Design review of a minibinder against Dps

The target was the DNA starvation/stationary phase protection protein Dps from Cyanobacteriota.

Target sequence: MSRDSQYFYSTRIDIPEMLRTQLIELLNQTLASTLDLKTQVKQAHWNVKGKDFYQLHELFDEIAAEVEEFIDLVAERITALGGYALGTARIAAQQSELPEYPFDLVEGMDHVTALADRFAIYAKSLRDGIQKTNELNEMNTNDLYIEISRTIDKRLWFLEAHLQTATNTSGAATANTQSHAVKAGAKEAKALR

Starting binder sequence: MEFESWEEFMEQLDRFHEDFSEKIRNDKEFALKILKASDDEFEEIREDFLEENGYGKLADFYR

All structures and outcomes were computed rather than measured, so every effect on binding is a prediction.

1. D to I at position 39 yielded a binder predicted to grip the target less firmly than its parent, the starting design. D39, on the binder's third helix, had formed a salt bridge with target K154, which isoleucine only grazed. The substitution probably gave up a charge pair for too little packing, and it was dropped.

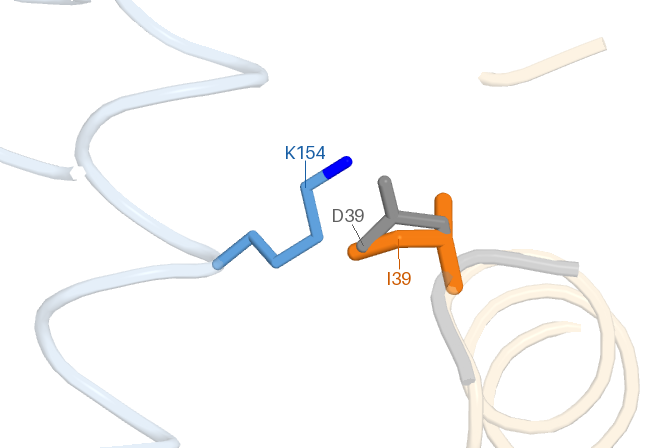
D to I at position 39 beside target K154, with the old side chain gray, the new one orange and the target residue blue. Throughout, dashed lines are the polar contacts of just the one model drawn; the text counts only contacts that most of the models share.

2. Carrying A to N at position 37 and F to H at position 42, the binder was predicted to be far weaker than the parent. Loop residue A37 had made no lasting contact, whereas F42, on the third helix, had rested against target K154, W157 and F158. The variant could not be placed reliably and was discarded. The more polar histidine was the likelier cause, although neither substitution was tested alone.

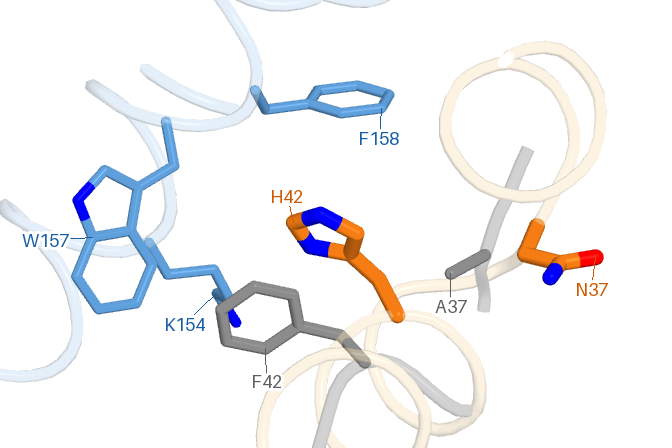
F to H at position 42 and A to N at position 37, with target K154, W157 and F158.

3. The H to T change at position 17 seemed to help predicted binding greatly. On the first helix, histidine had hydrogen-bonded to target D153 and leaned on D153 and W157. Threonine stayed against W157 but hydrogen-bonded to target R127 instead, suggesting that a small hydroxyl-bearing side chain fitted this spot better than a ring. This variant became the parent.

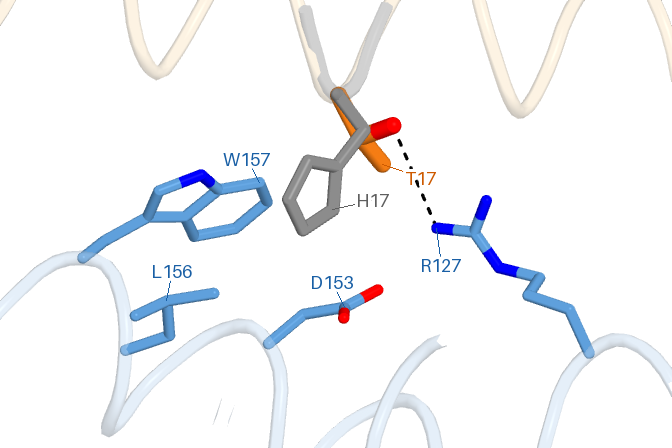
H to T at position 17, with target R127, D153, L156 and W157.

4. D to F at position 39 left the binder's modeled hold looser than the parent's. The salt bridge to target K154 disappeared again, and the ring only brushed that lysine. A new contact between binder M10 and target I130 apparently did not compensate, so the parent was kept.

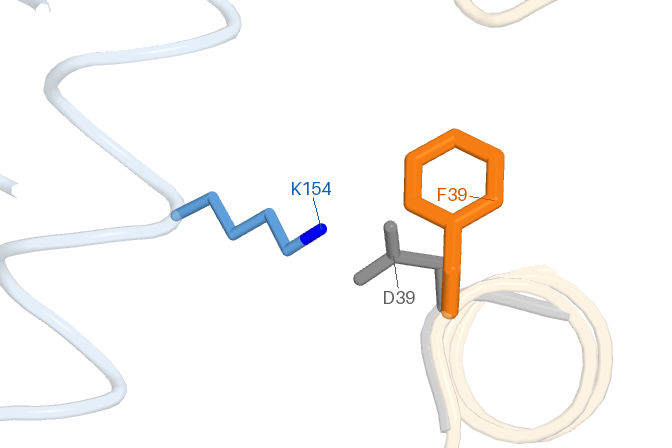
D to F at position 39 beside target K154, with the parent overlaid on the variant's pose.

5. The set of F to Y at position 20, A to T at position 31, L to R at position 32 and Y to F at position 62 fell far short of the parent in the predictions. Binder F20 had contacted target W157, A31 had met A161 and Q164, L32 had met T165, and Y62 had met R150. No dependable complex emerged to show which substitution mattered, and none was retained.

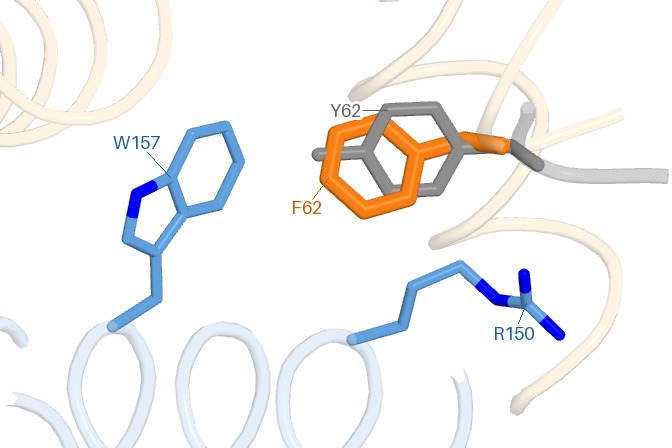
Y to F at position 62, with target R150 and W157.

6. D to H at position 14, L to R at positions 32 and 35, and F to Y at position 42 yielded a binder expected to grip far less firmly than the parent. Binder D14 had paired with target R127, both leucines had lain against the target surface around T165, and F42 had covered target K154, W157 and F158. Losing an acid while making nonpolar contacts charged or polar may have been too much, but the variant's placement was too uncertain to tell. It was set aside.

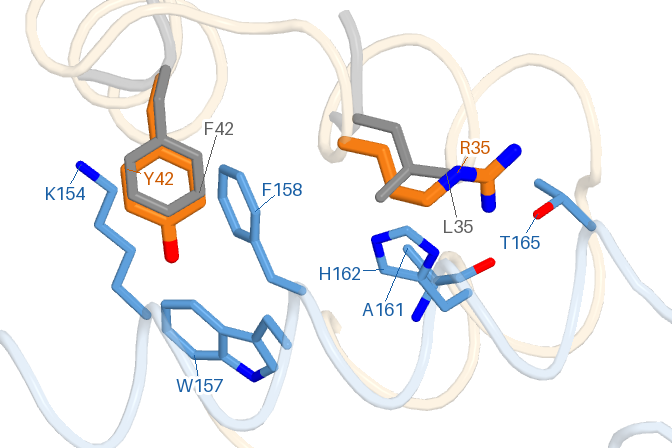
F to Y at position 42 and L to R at position 35, overlaid on the parent's pose, with target K154, W157, F158, A161, H162 and T165.

7. Carrying I to T at position 24, D to F at position 39, R to M at position 46 and F to Y at position 61, the binder was predicted to be stronger than the parent, and replaced it. The pose shifted. Binder residue 24 left target W157, E160 and A161 for Q164, while F39 traded the salt bridge for packing against target K154, R155 and F158. M46 settled against target K154 and W157, where arginine had only skimmed W157. Y61 kept its predecessor's packing with target I146 and R150 but lost a backbone hydrogen bond to R150. Elsewhere, binder W6 and M10 gained contact with target R127 as D14 lost its salt bridge, and binder L13 took over from F20 against W157. Since F39 alone had been unfavorable, its fit probably depended on its companions or the new pose; no single substitution could be credited.

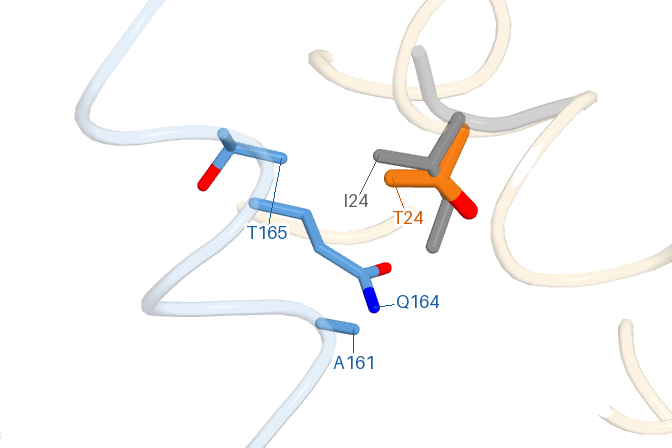
I to T at position 24 near target A161, Q164 and T165, with the earlier binder overlaid on the variant's pose.

8. The I to S change at position 34 appeared to hurt predicted binding badly, leaving no trustworthy model of the complex. I34, on the second helix, had made only glancing contact with target F158 and A161, too little to explain the loss. Its hydrophobic bulk may have supported the binder's own fold. Isoleucine stayed.

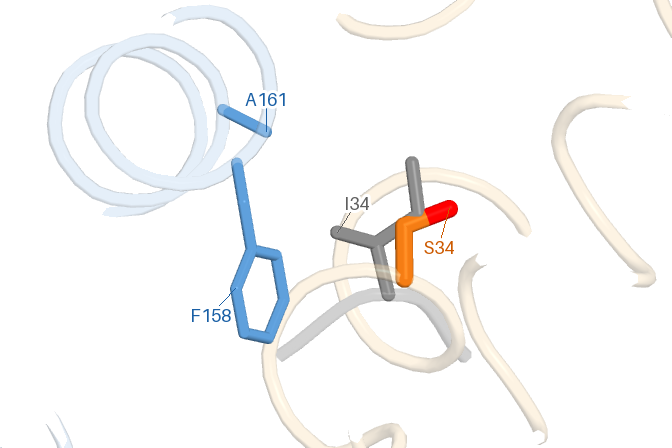
I to S at position 34, overlaid on the parent's pose, with target F158 and A161.

9. E to D at position 47 left the computed hold about as it was. Neither acid made sustained contact with the target from this third-helix site, so shortening the side chain while keeping its charge plausibly mattered little. The parent was kept.

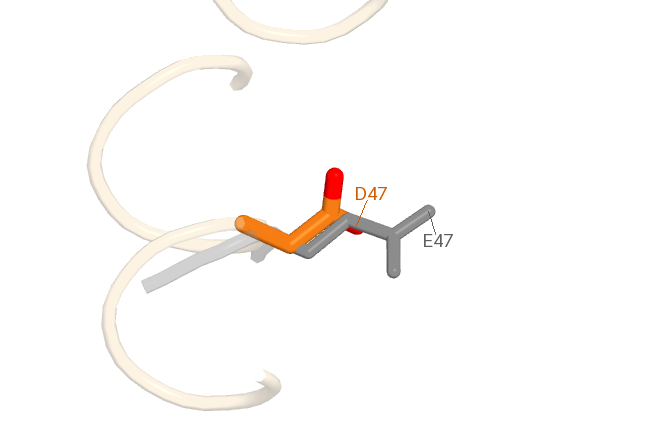
E to D at position 47, with no target residue near enough to draw.

10. The set of L to D at position 13, E to N at position 18, L to E at position 35 and F to L at position 39 was predicted to underperform the parent by a wide margin. Binder D13 lost the leucine's packing against target W157, and E35 came near the like charge of target D52, despite a backbone hydrogen bond to Q55. Binder N18 scarcely reached the target, while L39 kept target R155 and F158 and exchanged K154 for L59, E62 and I63. The two new acids were plausible but unproven causes, and the set was dropped.

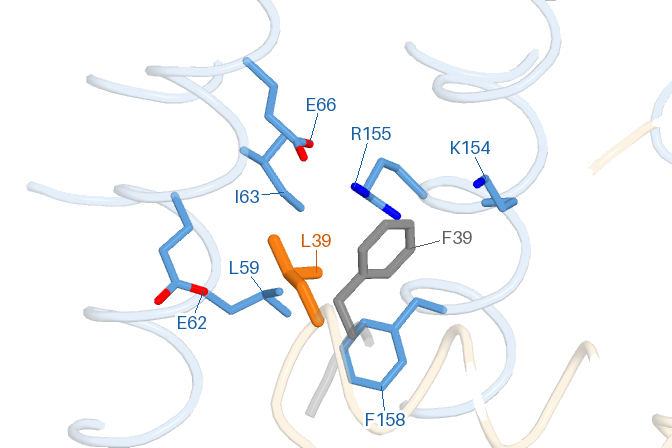
F to L at position 39, with target L59, E62, I63, E66, K154, R155 and F158.

11. Q to A at position 12 and L to M at position 50 yielded a binder predicted to grip more firmly than the parent. Position 12 had no regular target contact before or after. On the third helix, M50 reached target W157, which leucine had not, and binder T17 gained a hydrogen bond to that tryptophan. Methionine's longer reach may have helped, as may alanine's preference for helices. Both substitutions were carried forward.

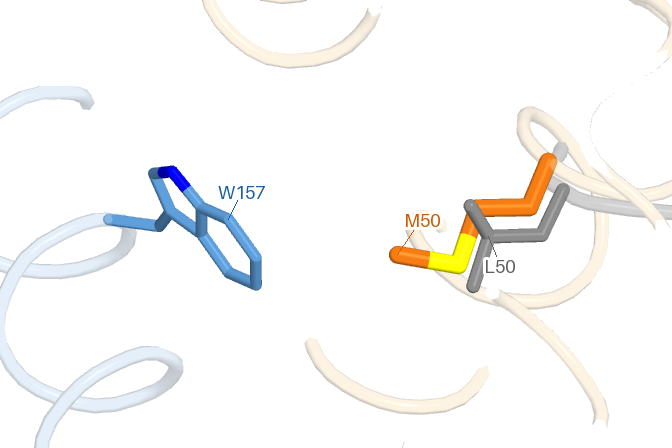
L to M at position 50, with target W157.

12. With M to F at position 10, the binder was expected to be much weaker than the parent. Both side chains lay against target R127, but binder W6 lost its contact with that arginine and T17 lost its hydrogen bond to target W157, while I34 gained target A161. The rigid ring perhaps disturbed the seating of the first helix where flexible methionine had fitted. M10 was retained.

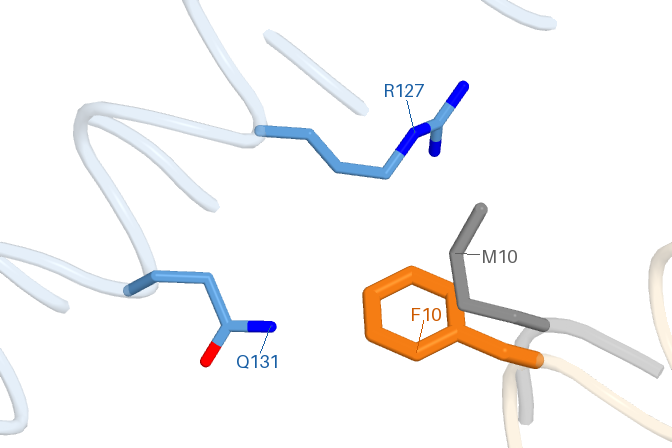
M to F at position 10, with target R127 and Q131.

13. The Y to E change at position 62 seemed to hurt modeled binding severely. From the fourth helix, tyrosine had nestled against target R150, D153, K154 and W157, with a hydrogen bond to D153 and a backbone hydrogen bond to K154. The variant found no convincing placement and was rejected. Glutamate removed the aromatic surface and may also have been repelled by target D153.

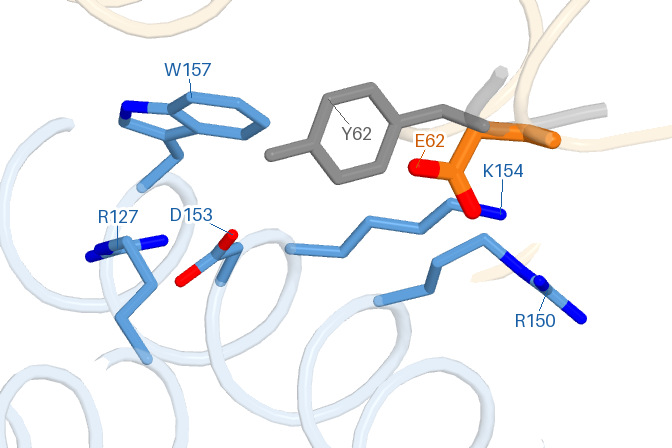
Y to E at position 62, overlaid on the parent's pose, with target R127, R150, D153, K154 and W157.

14. M to V at position 46 left the predicted hold roughly unchanged. Valine kept contact with target W157 but not K154; binder F39 also lost K154, and T17 lost its hydrogen bond to W157. New packing of binder T24 and I34 around target A161 may have offset these losses. The parent stayed, with M46.

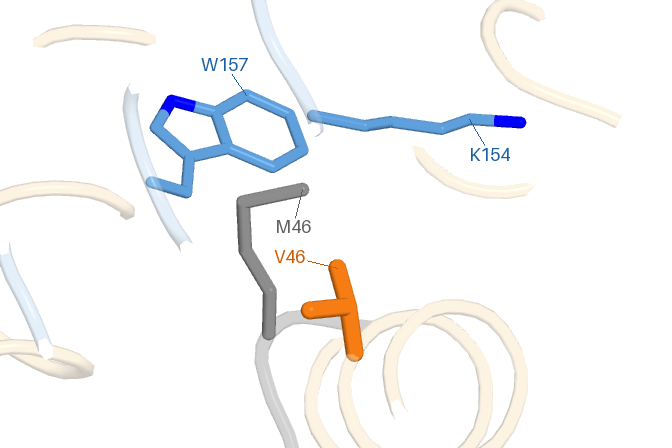
M to V at position 46, with target K154 and W157.

15. The set of F to Y at position 9, L to T at position 13, F to Y at position 42 and Y to F at position 62 stood far below the parent in predicted binding. Binder F9 had only brushed target R127, but L13, F42 and Y62 had all touched target W157. The set added polarity at two of those contacts and removed the hydroxyl from the third. Without a credible pose the effects could not be separated, and none of the substitutions was kept.

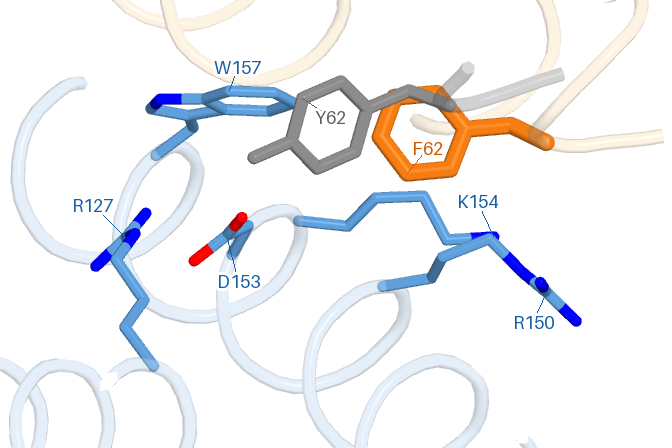
Y to F at position 62, with target R127, R150, D153, K154 and W157.

16. F to M at position 9 yielded a binder computed to grip less firmly than the parent. The first-helix phenylalanine had hardly reached target R127, and methionine made no persistent contact. So small a difference did not explain the result; the ring may have served the binder's core. F9 stayed.

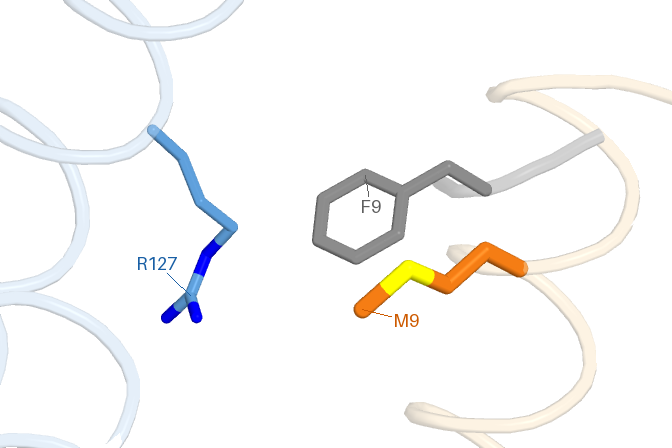
F to M at position 9, with target R127.

17. Carrying N to H at position 26 and F to K at position 42, the binder was predicted to be far weaker than the parent. H26 gave up only a faint contact with target N168, whereas K42 kept target F158 but lost W157. The pose moved, taking binder F39 from target K154 toward L59 and E62 and breaking the hydrogen bonds made by binder T17 and R25. Replacing a ring with a charge on this aromatic patch was the likelier cause. The variant was dropped.

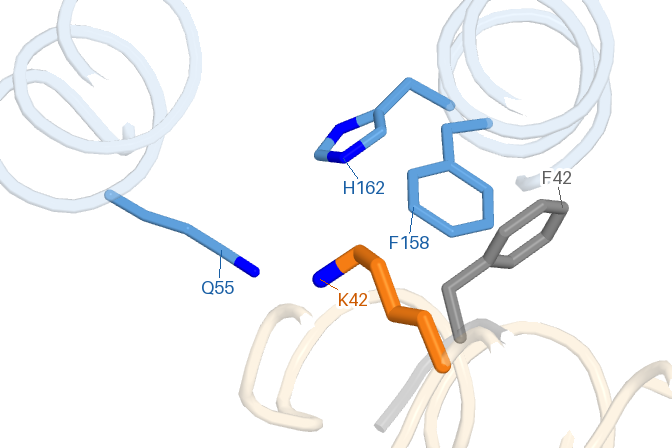
F to K at position 42 near target Q55, F158 and H162, with the parent overlaid on the variant's pose.

The best design was variant 11, predicted to bind far better than the start and with a confidently modeled interface. It carried A12, T17, T24, F39, M46, M50 and Y61.

Final binder sequence: MEFESWEEFMEALDRFTEDFSEKTRNDKEFALKILKASFDEFEEIMEDFMEENGYGKLADYYR

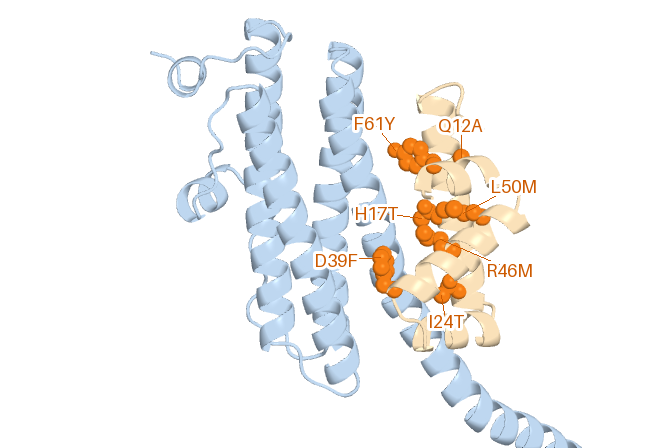
The final complex, with the target pale blue, the binder pale orange and side chains that differ from the start as orange spheres.

The predictions favored a binder that surrounded target W157 with nonpolar and aromatic side chains: L13, F16, F42, M46, M50 and Y62, with valine also tolerated at position 46. Beside them, small, polar threonine at position 17 gave the only gain traced to a single substitution. Binder W6 and a flexible M10 covered target R127, Y61 lay against target I146 and R150, and Y62 hydrogen-bonded to target D153. Polar binder residues completed the interface, with S21, T24, R25 and K28 around target Q164 and N168, and E43 paired with target K154. At position 39, aspartate was preferred to a lone hydrophobic substitution, and phenylalanine was accepted only within a set that shifted the pose.

The predictions argued against phenylalanine at position 10, glutamate at position 62, and the substitutions tried at binder F9 and I34, even though those two had made little target contact when changed. Every variant that replaced binder F42 or Y62, or put a charge at position 13, 32 or 35, fared far worse, although all but one also carried other substitutions.